Scientist: A tyrosine on a strand, with charged loops nearby, is the landmark of this site on a bacterial SH3 domain from Micromonospora narathiwatensis.

The target sequence is: MPNLDDGYDSVLGAGSTGLALRTGPHVSCGLILRIPEGRIVGLQCYQQGDVVNQVPTWSAVNFQGNPGWVSDAYLKRGGSYDYCGDEGW

The starting design, a 71-residue minibinder, is: NNSENLSPADAAKDARILQNLAFLREDLRELSAIVAAGGGGLSPERIRLWFEDIRNAMIHFTRKYIALRAR

Predicted complex (target, then binder):
């Protein structure tokens, strides 16, 4: 069961490719897996990272027990609104 | 008894729980409409996983709502 303590969001606009779950909030970070369109992730916090589709923020999420980072550009409700702070992400 | 006299921090948590339940209701309506329109090109398994995700999230936030009210 995903950890939803700080809320949830769903993948929207990623198409058949899916939304990359990465090791950090940059497109150069390692790809863990791709989350299919419509799936739900548990939100933890957000941080600035690489700009994707004019969106400069990424959310730390959990998908099926896999922690990682996704661009907020493809989260239906914009991802987490809780800033990760200077540490603990 | 009535647990609606929440601290400011607990009132913020309550509002987030209710907001997420409202979002889940919207997600369910949208997915149901996609299914009624022929599935939108999605496989039956993808549709099933989408409903399962919504169901599990609804259970999660409903349990948090009840727990907050029980305090």
């Amino acid at each position: 069961m995903p950890n939803l303590d700080d809320g949830y969001d769903s993948v929207l606009g990623a198409g058949s490719t899916g939304l990359a779950l990465r090791t950090g909030p940059h497109v150069s970070c390692g790809l863990i897996l791709r989350i299919p369109e419509g799936r739900i992730v548990g939100l933890q916090c957000y941080q600035q990272g690489d700009v994707v589709n004019q969106v400069p923020t990424w959310s730390a999420v959990n998908f099926q027990g896999n922690p990682g980072w996704v661009s907020d550009a493809y989260l239906k409700r914009g991802g987490s609104y809780d800033y990760c702070g200077d540490e603990g992400w | 008894n009535n647990s609606e006299n929440l601290s400011p921090a607990d009132a913020a948590k309550d509002a987030r729980i209710l907001q997420n339940l409202a979002f889940l209701r919207e997600d369910l309506r949208e997915l149901s409409a996609i299914v009624a329109a022929g599935g939108g090109g999605l496989s039956p398994e993808r549709i099933r996983l989408w409903f399962e995700d919504i169901r599990n999230a609804m259970i999660h936030f409903t349990r948090k709502y009840i727990a907050l009210r029980a305090r």

How should I read the results?

Colleague: Every structure and every effect on binding here is computed, not measured. Each trial is compared with the current lead, the best design so far.

Scientist: The first trial changes the binder's Arg16 to Asn in helix 1, plus His60 to Tyr and Lys64 to Tyr in helix 2. What happens?

Colleague: It scores below the starting design. Neither version can be placed reliably on the target, so contacts cannot explain the drop.

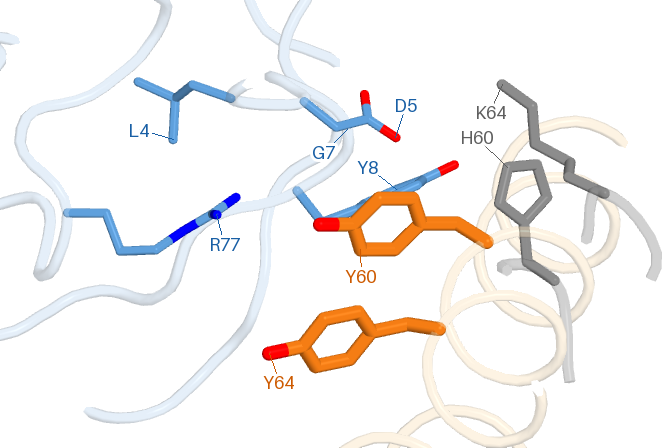
His60 to Tyr and Lys64 to Tyr, with old side chains gray, new ones orange, and target residues, including Leu4, Asp5 and Tyr8, blue. Here and below, any dashes link polar atoms that lie close in one sampled model; the text goes by what most predictions agree on, which may be fewer bonds.

Scientist: What about Asn20 to Ile with Phe61 to Ile, one in each binder helix?

Colleague: That pair is inferior by the score. An amide and an aromatic ring both become branched hydrocarbons, and the binder's placement remains uncertain.

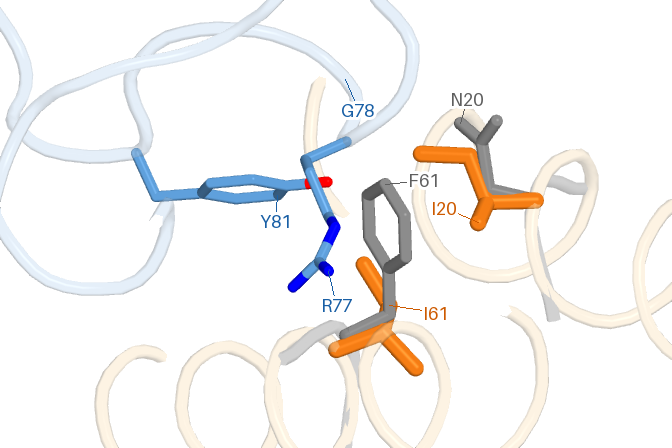
Asn20 to Ile and Phe61 to Ile, with target Arg77, Gly78 and Tyr81.

Scientist: And the binder's Arg16 to Ile alone?

Colleague: It is predicted to diminish binding. Helix 1 gives up a positive charge, but without a dependable complex I cannot say why that matters.

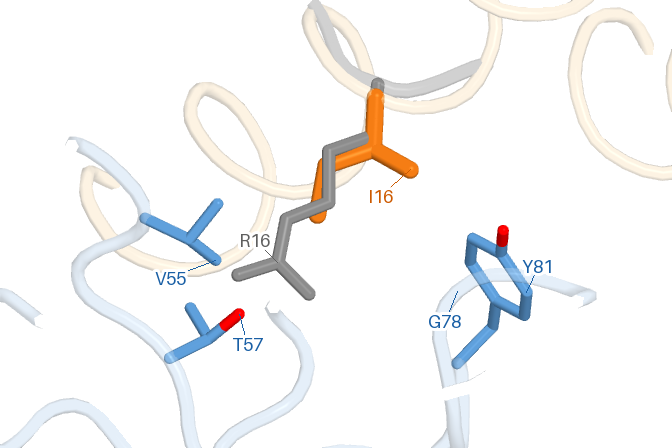
Arg16 to Ile, with target Val55, Thr57, Gly78 and Tyr81.

Scientist: How do Ala9 to Glu and Phe23 to Trp fare, both in helix 1?

Colleague: They score far above the start, and both are carried forward in the current lead. A well-defined complex now appears. Binder Trp23 rests against target Tyr8 and Arg77, and its backbone hydrogen bonds to both, while binder Glu9 makes no lasting contact. The broader ring may help anchor the helix, though the two changes are not separated.

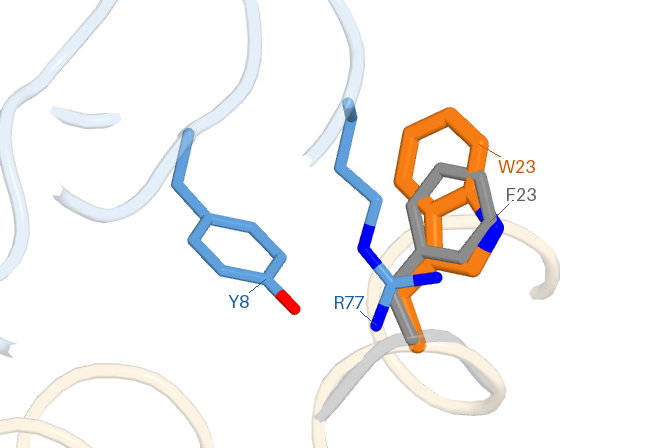
Phe23 to Trp, with target Tyr8 and Arg77.

Scientist: Next the binder takes Arg16 to Met, Asp53 to Glu and Phe61 to Tyr. The result?

Colleague: It scores far below the current lead, and its placement becomes unreliable. In the lead, Arg16 forms a salt bridge with target Asp82. Asp53 pairs with target Arg39 and hydrogen bonds to the backbone of target Ile40, and Phe61 lies against target Leu4, Gly7 and Tyr8. A lost charge, a longer acid or an added hydroxyl could each disturb that fit.

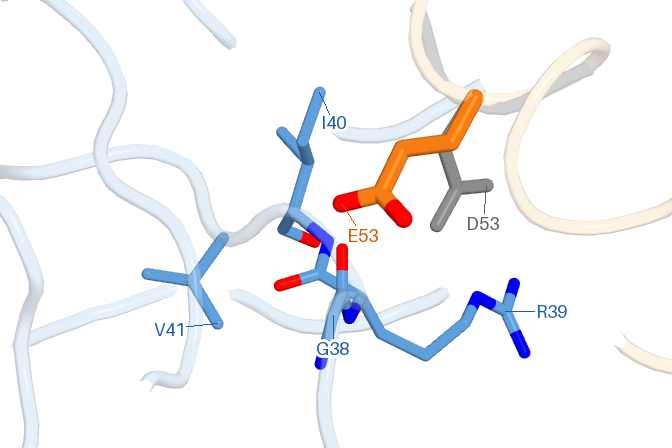
Asp53 to Glu, with target Gly38, Arg39, Ile40 and Val41.

Scientist: What follows from Asn20 to Val, Leu24 to Trp and Leu49 to Asp in the binder?

Colleague: Together they are predicted to diminish binding sharply, leaving no trustworthy complex. Asn20 and Leu24 ordinarily touch target Tyr8, and Leu49 leans on target Arg39. Tryptophan might crowd the tyrosine, but either companion change could also be responsible.

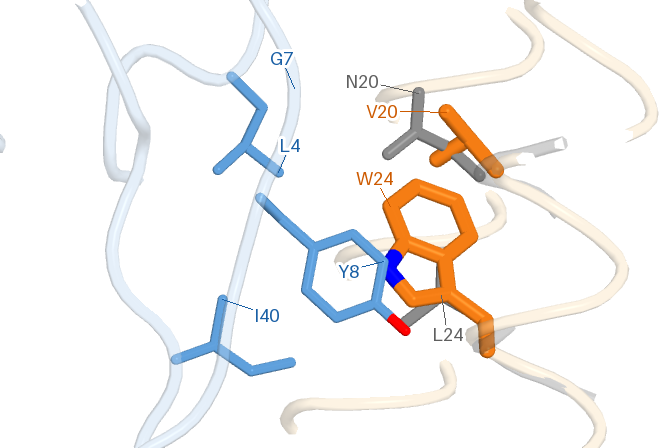
Leu24 to Trp and Asn20 to Val, with target Leu4, Gly7, Tyr8 and Ile40.

Scientist: Suppose the binder has Trp23 to Phe and His60 to Thr.

Colleague: That is far inferior by the score, and the docking is uncertain again. It removes the tryptophan beside target Tyr8 and Arg77, along with a histidine that touches target Leu4 and hydrogen bonds to target Asp5. This fits a role for Trp23 without isolating it.

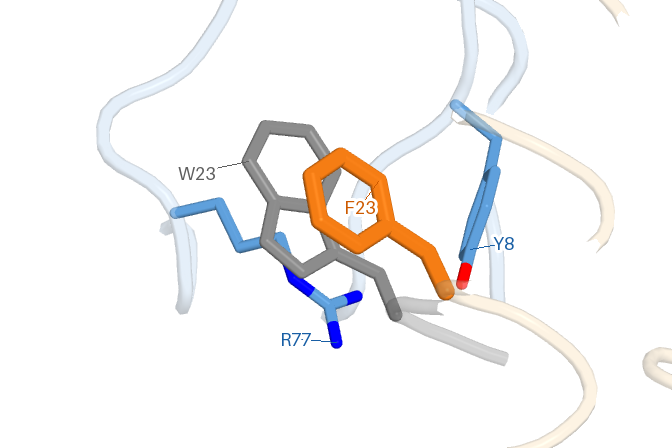
Trp23 to Phe, with target Tyr8 and Arg77.

Scientist: What does Asp27 to Leu do by itself, in helix 1?

Colleague: It is predicted to diminish binding greatly. The aspartate hydrogen bonds to target Tyr8 and forms salt bridges with target Lys76 and Arg77. Leucine has a similar branched shape but can make none of those bonds, which probably explains why no clear binding arrangement survives.

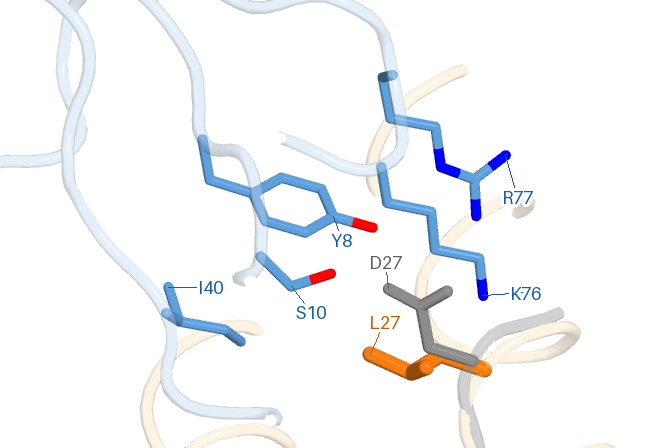
Asp27 to Leu, with target residues including Tyr8, Lys76 and Arg77.

Scientist: How about the binder's Leu24 to Ala, Asn56 to Gly and Lys64 to Leu?

Colleague: The trio scores far below the current lead, with no settled position on the target. In the lead, Leu24 meets target Tyr8, Asn56 touches target Met1, and Lys64 pairs with target Asp5. Besides the lost bulk and charge, glycine may loosen helix 2.

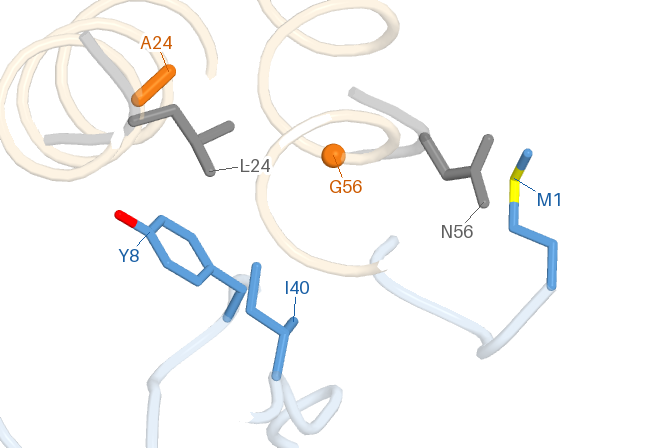
Leu24 to Ala and Asn56 to Gly, with target Met1, Tyr8 and Ile40.

Scientist: And Glu26 to Val with Lys64 to Thr?

Colleague: By the score, that binder is far inferior, and it cannot be docked with confidence. The changes remove two salt bridges, from Glu26 to target Arg77 and from Lys64 to target Asp5. Both replacements also branch close to the backbone, which helices tend to disfavor, so charge may be only part of the cause.

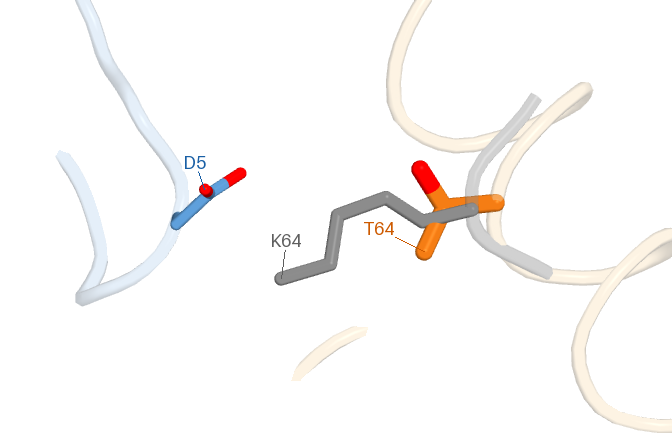
Lys64 to Thr, with target Asp5.

Scientist: What comes of Leu24 to Gly, Arg46 to Gln and Ile54 to Val in the binder?

Colleague: They are predicted to diminish binding steeply, and the complex is poorly defined. In the lead, Arg46 hydrogen bonds to the backbone of target Glu37, while Ile54 only grazes target Ile40. Glycine removes the side chain beside target Tyr8 and may destabilize helix 1, but its share of the loss is unknown.

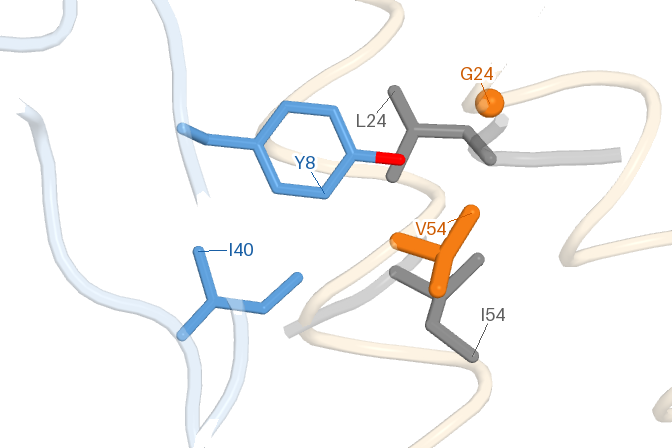
Leu24 to Gly and Ile54 to Val, with target Tyr8 and Ile40.

Scientist: Then what about the binder's Leu24 to Ala on its own?

Colleague: It scores below the current lead, although the complex holds. Alanine still touches target Tyr8 and hydrogen bonds to it through the binder backbone. That tyrosine gains contact with binder Ala57 and loses it with binder Phe61, suggesting that leucine's bulk supports better packing around the ring.

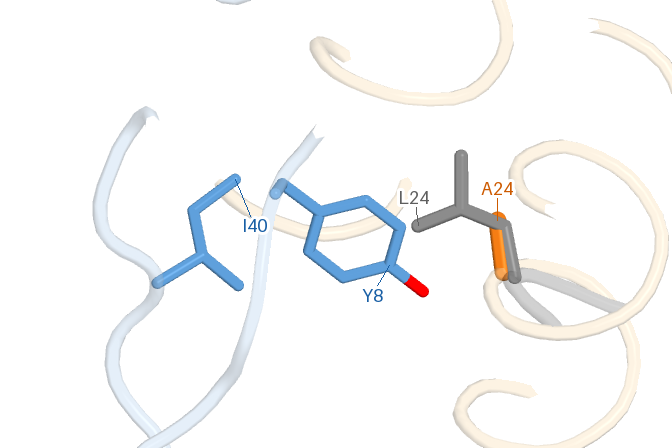
Leu24 to Ala, with target Tyr8 and Ile40.

Scientist: How does helix 1 respond to Arg16 to Gln and Leu24 to Met?

Colleague: The variant is far inferior by the score, with no reliable placement. Glutamine cannot keep the salt bridge to target Asp82, and flexible methionine may fit target Tyr8 less snugly than leucine. Either or both could matter.

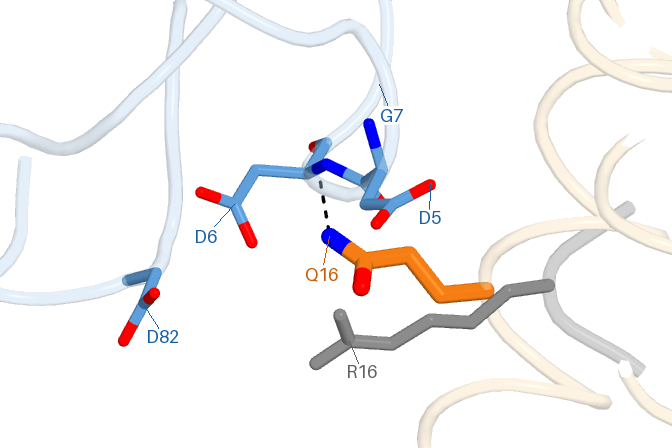
Arg16 to Gln, with target Asp5, Asp6, Gly7 and Asp82.

Scientist: And Asn20 to Asp with Glu26 to Lys, on the same helix?

Colleague: That scores far below the current lead, and the binder's position is again in doubt. One change charges a neutral residue that touches target Tyr8. The other turns the acidic partner of target Arg77 positive, plausibly replacing attraction with repulsion.

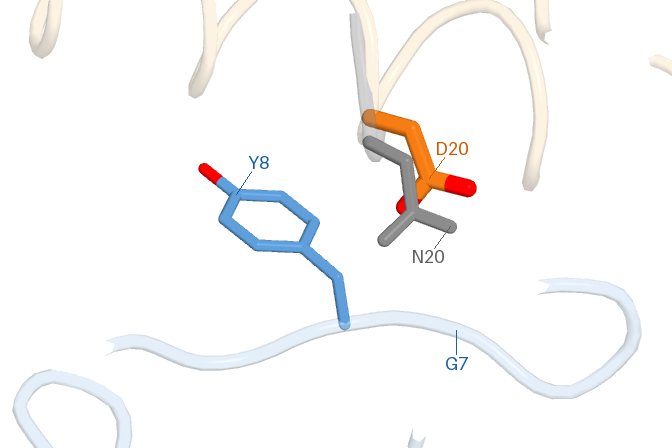
Asn20 to Asp, with target Gly7 and Tyr8.

Scientist: What does Trp50 to Ile do, in helix 2?

Colleague: It is predicted to boost binding greatly, and this design becomes the current lead. Tryptophan lies against target Gly38 and hydrogen bonds to its backbone. Isoleucine keeps the contact without the bond, and binder Arg46 gains contact with target Pro36. A smaller side chain may let the helix sit more comfortably against the strand, outweighing the lost bond.

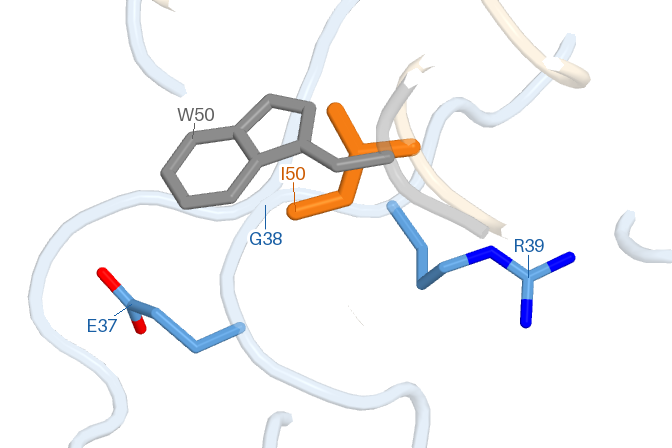
Trp50 to Ile, with target Glu37, Gly38 and Arg39.

Scientist: Now the binder takes Asp14 to Glu, Asn20 to Gln and Arg46 to Gln. Where does it stand?

Colleague: It scores above the current lead and replaces it, so all three are kept. Gln20 still touches target Tyr8 and adds a hydrogen bond to its backbone. Position 14 has no stable contact before or after, and Gln46 gives up the contact with target Pro36. The longer reach at position 20 is a plausible reason, though it is not tested alone.

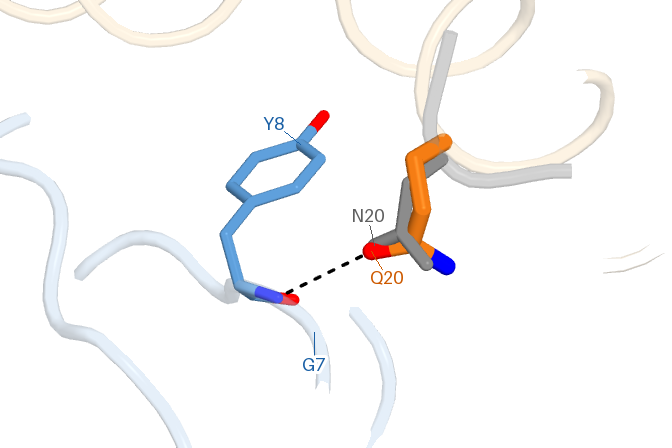
Asn20 to Gln, with target Gly7 and Tyr8.

Scientist: What about Leu49 to Glu and Asp53 to Ser, both in helix 2?

Colleague: The pair is far inferior by the score. Glu49 stays against target Arg39 and gains a salt bridge to it, and binder Ile54 now rests on target Ile40. Ser53 hydrogen bonds to that arginine and touches target Ile40, but lacks the aspartate's salt bridge and its bond to the Ile40 backbone. Moving the charge along the helix apparently cannot replace that grip on the strand.

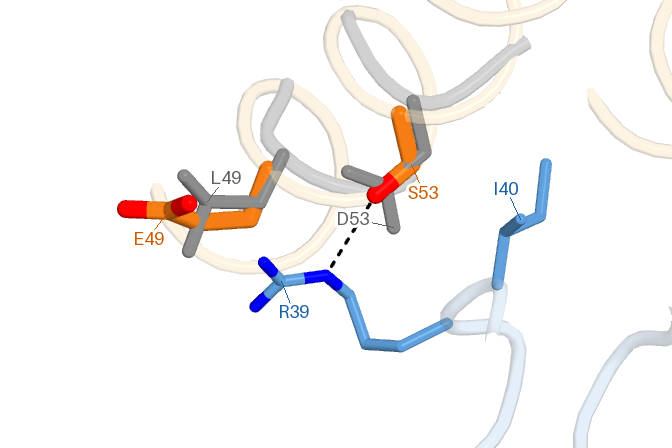
Asp53 to Ser and Leu49 to Glu, with target Arg39 and Ile40.

Scientist: And the binder's Arg16 to Gln with Ile50 to Leu?

Colleague: It scores about level with the current lead, which stays. Gln16 loses arginine's salt bridge to target Asp82 and its hydrogen bond to the backbone of target Asp6. Leu50 keeps contact with target Gly38 and adds target Arg39. The effects may cancel, or both may be small.

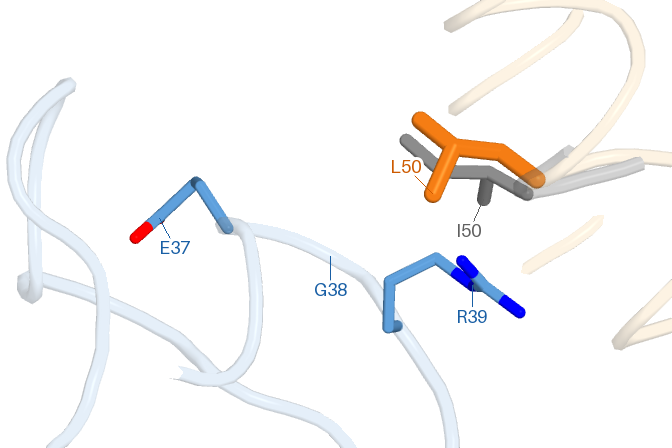
Ile50 to Leu, with target Glu37, Gly38 and Arg39.

Scientist: Which design is best overall?

Colleague: The one carrying Ala9 to Glu, Asp14 to Glu, Asn20 to Gln, Phe23 to Trp, Arg46 to Gln and Trp50 to Ile. It scores far above the start and has a confidently predicted interface.

Its sequence is: NNSENLSPEDAAKEARILQQLAWLREDLRELSAIVAAGGGGLSPEQIRLIFEDIRNAMIHFTRKYIALRAR

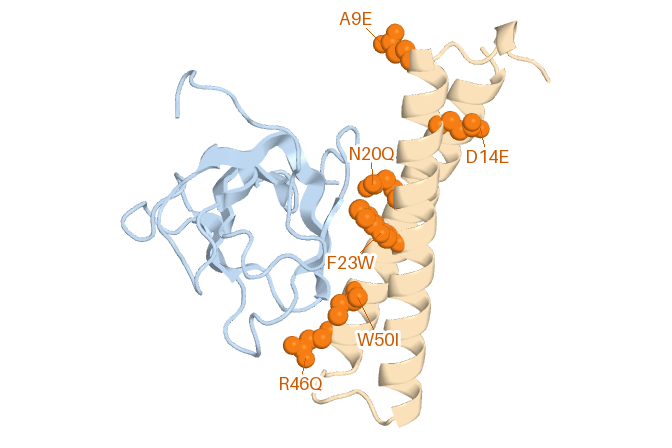
The whole final complex, with the target pale blue, the binder pale orange, and side chains that differ from the start as orange spheres.

Scientist: So what does this target want from a binder?

Colleague: The predictions favor surrounding target Tyr8 with the binder's aromatic Trp23 and Phe61, aliphatic Leu24 and neutral, hydrogen-bonding Gln20. Around that core they favor complementary charges. Binder Glu26, Asp27 and Glu30 face the target's Lys76 and Arg77, while binder His60 and Lys64 meet target Asp5. Binder Arg16 reaches target Asp82, though it may be replaceable. Along the target strand from Gly38 to Ile40, they favor a short acid at binder position 53, with medium-sized hydrophobic side chains at 49 and 50.

Single changes give the firmest guidance on what to avoid: a hydrocarbon in place of the acid at 27, a side chain as small as alanine at 24, and bulky tryptophan at 50. Combined changes also argue, less directly, against removing the charges at 26, 53 and 64 or shrinking the ring at 23.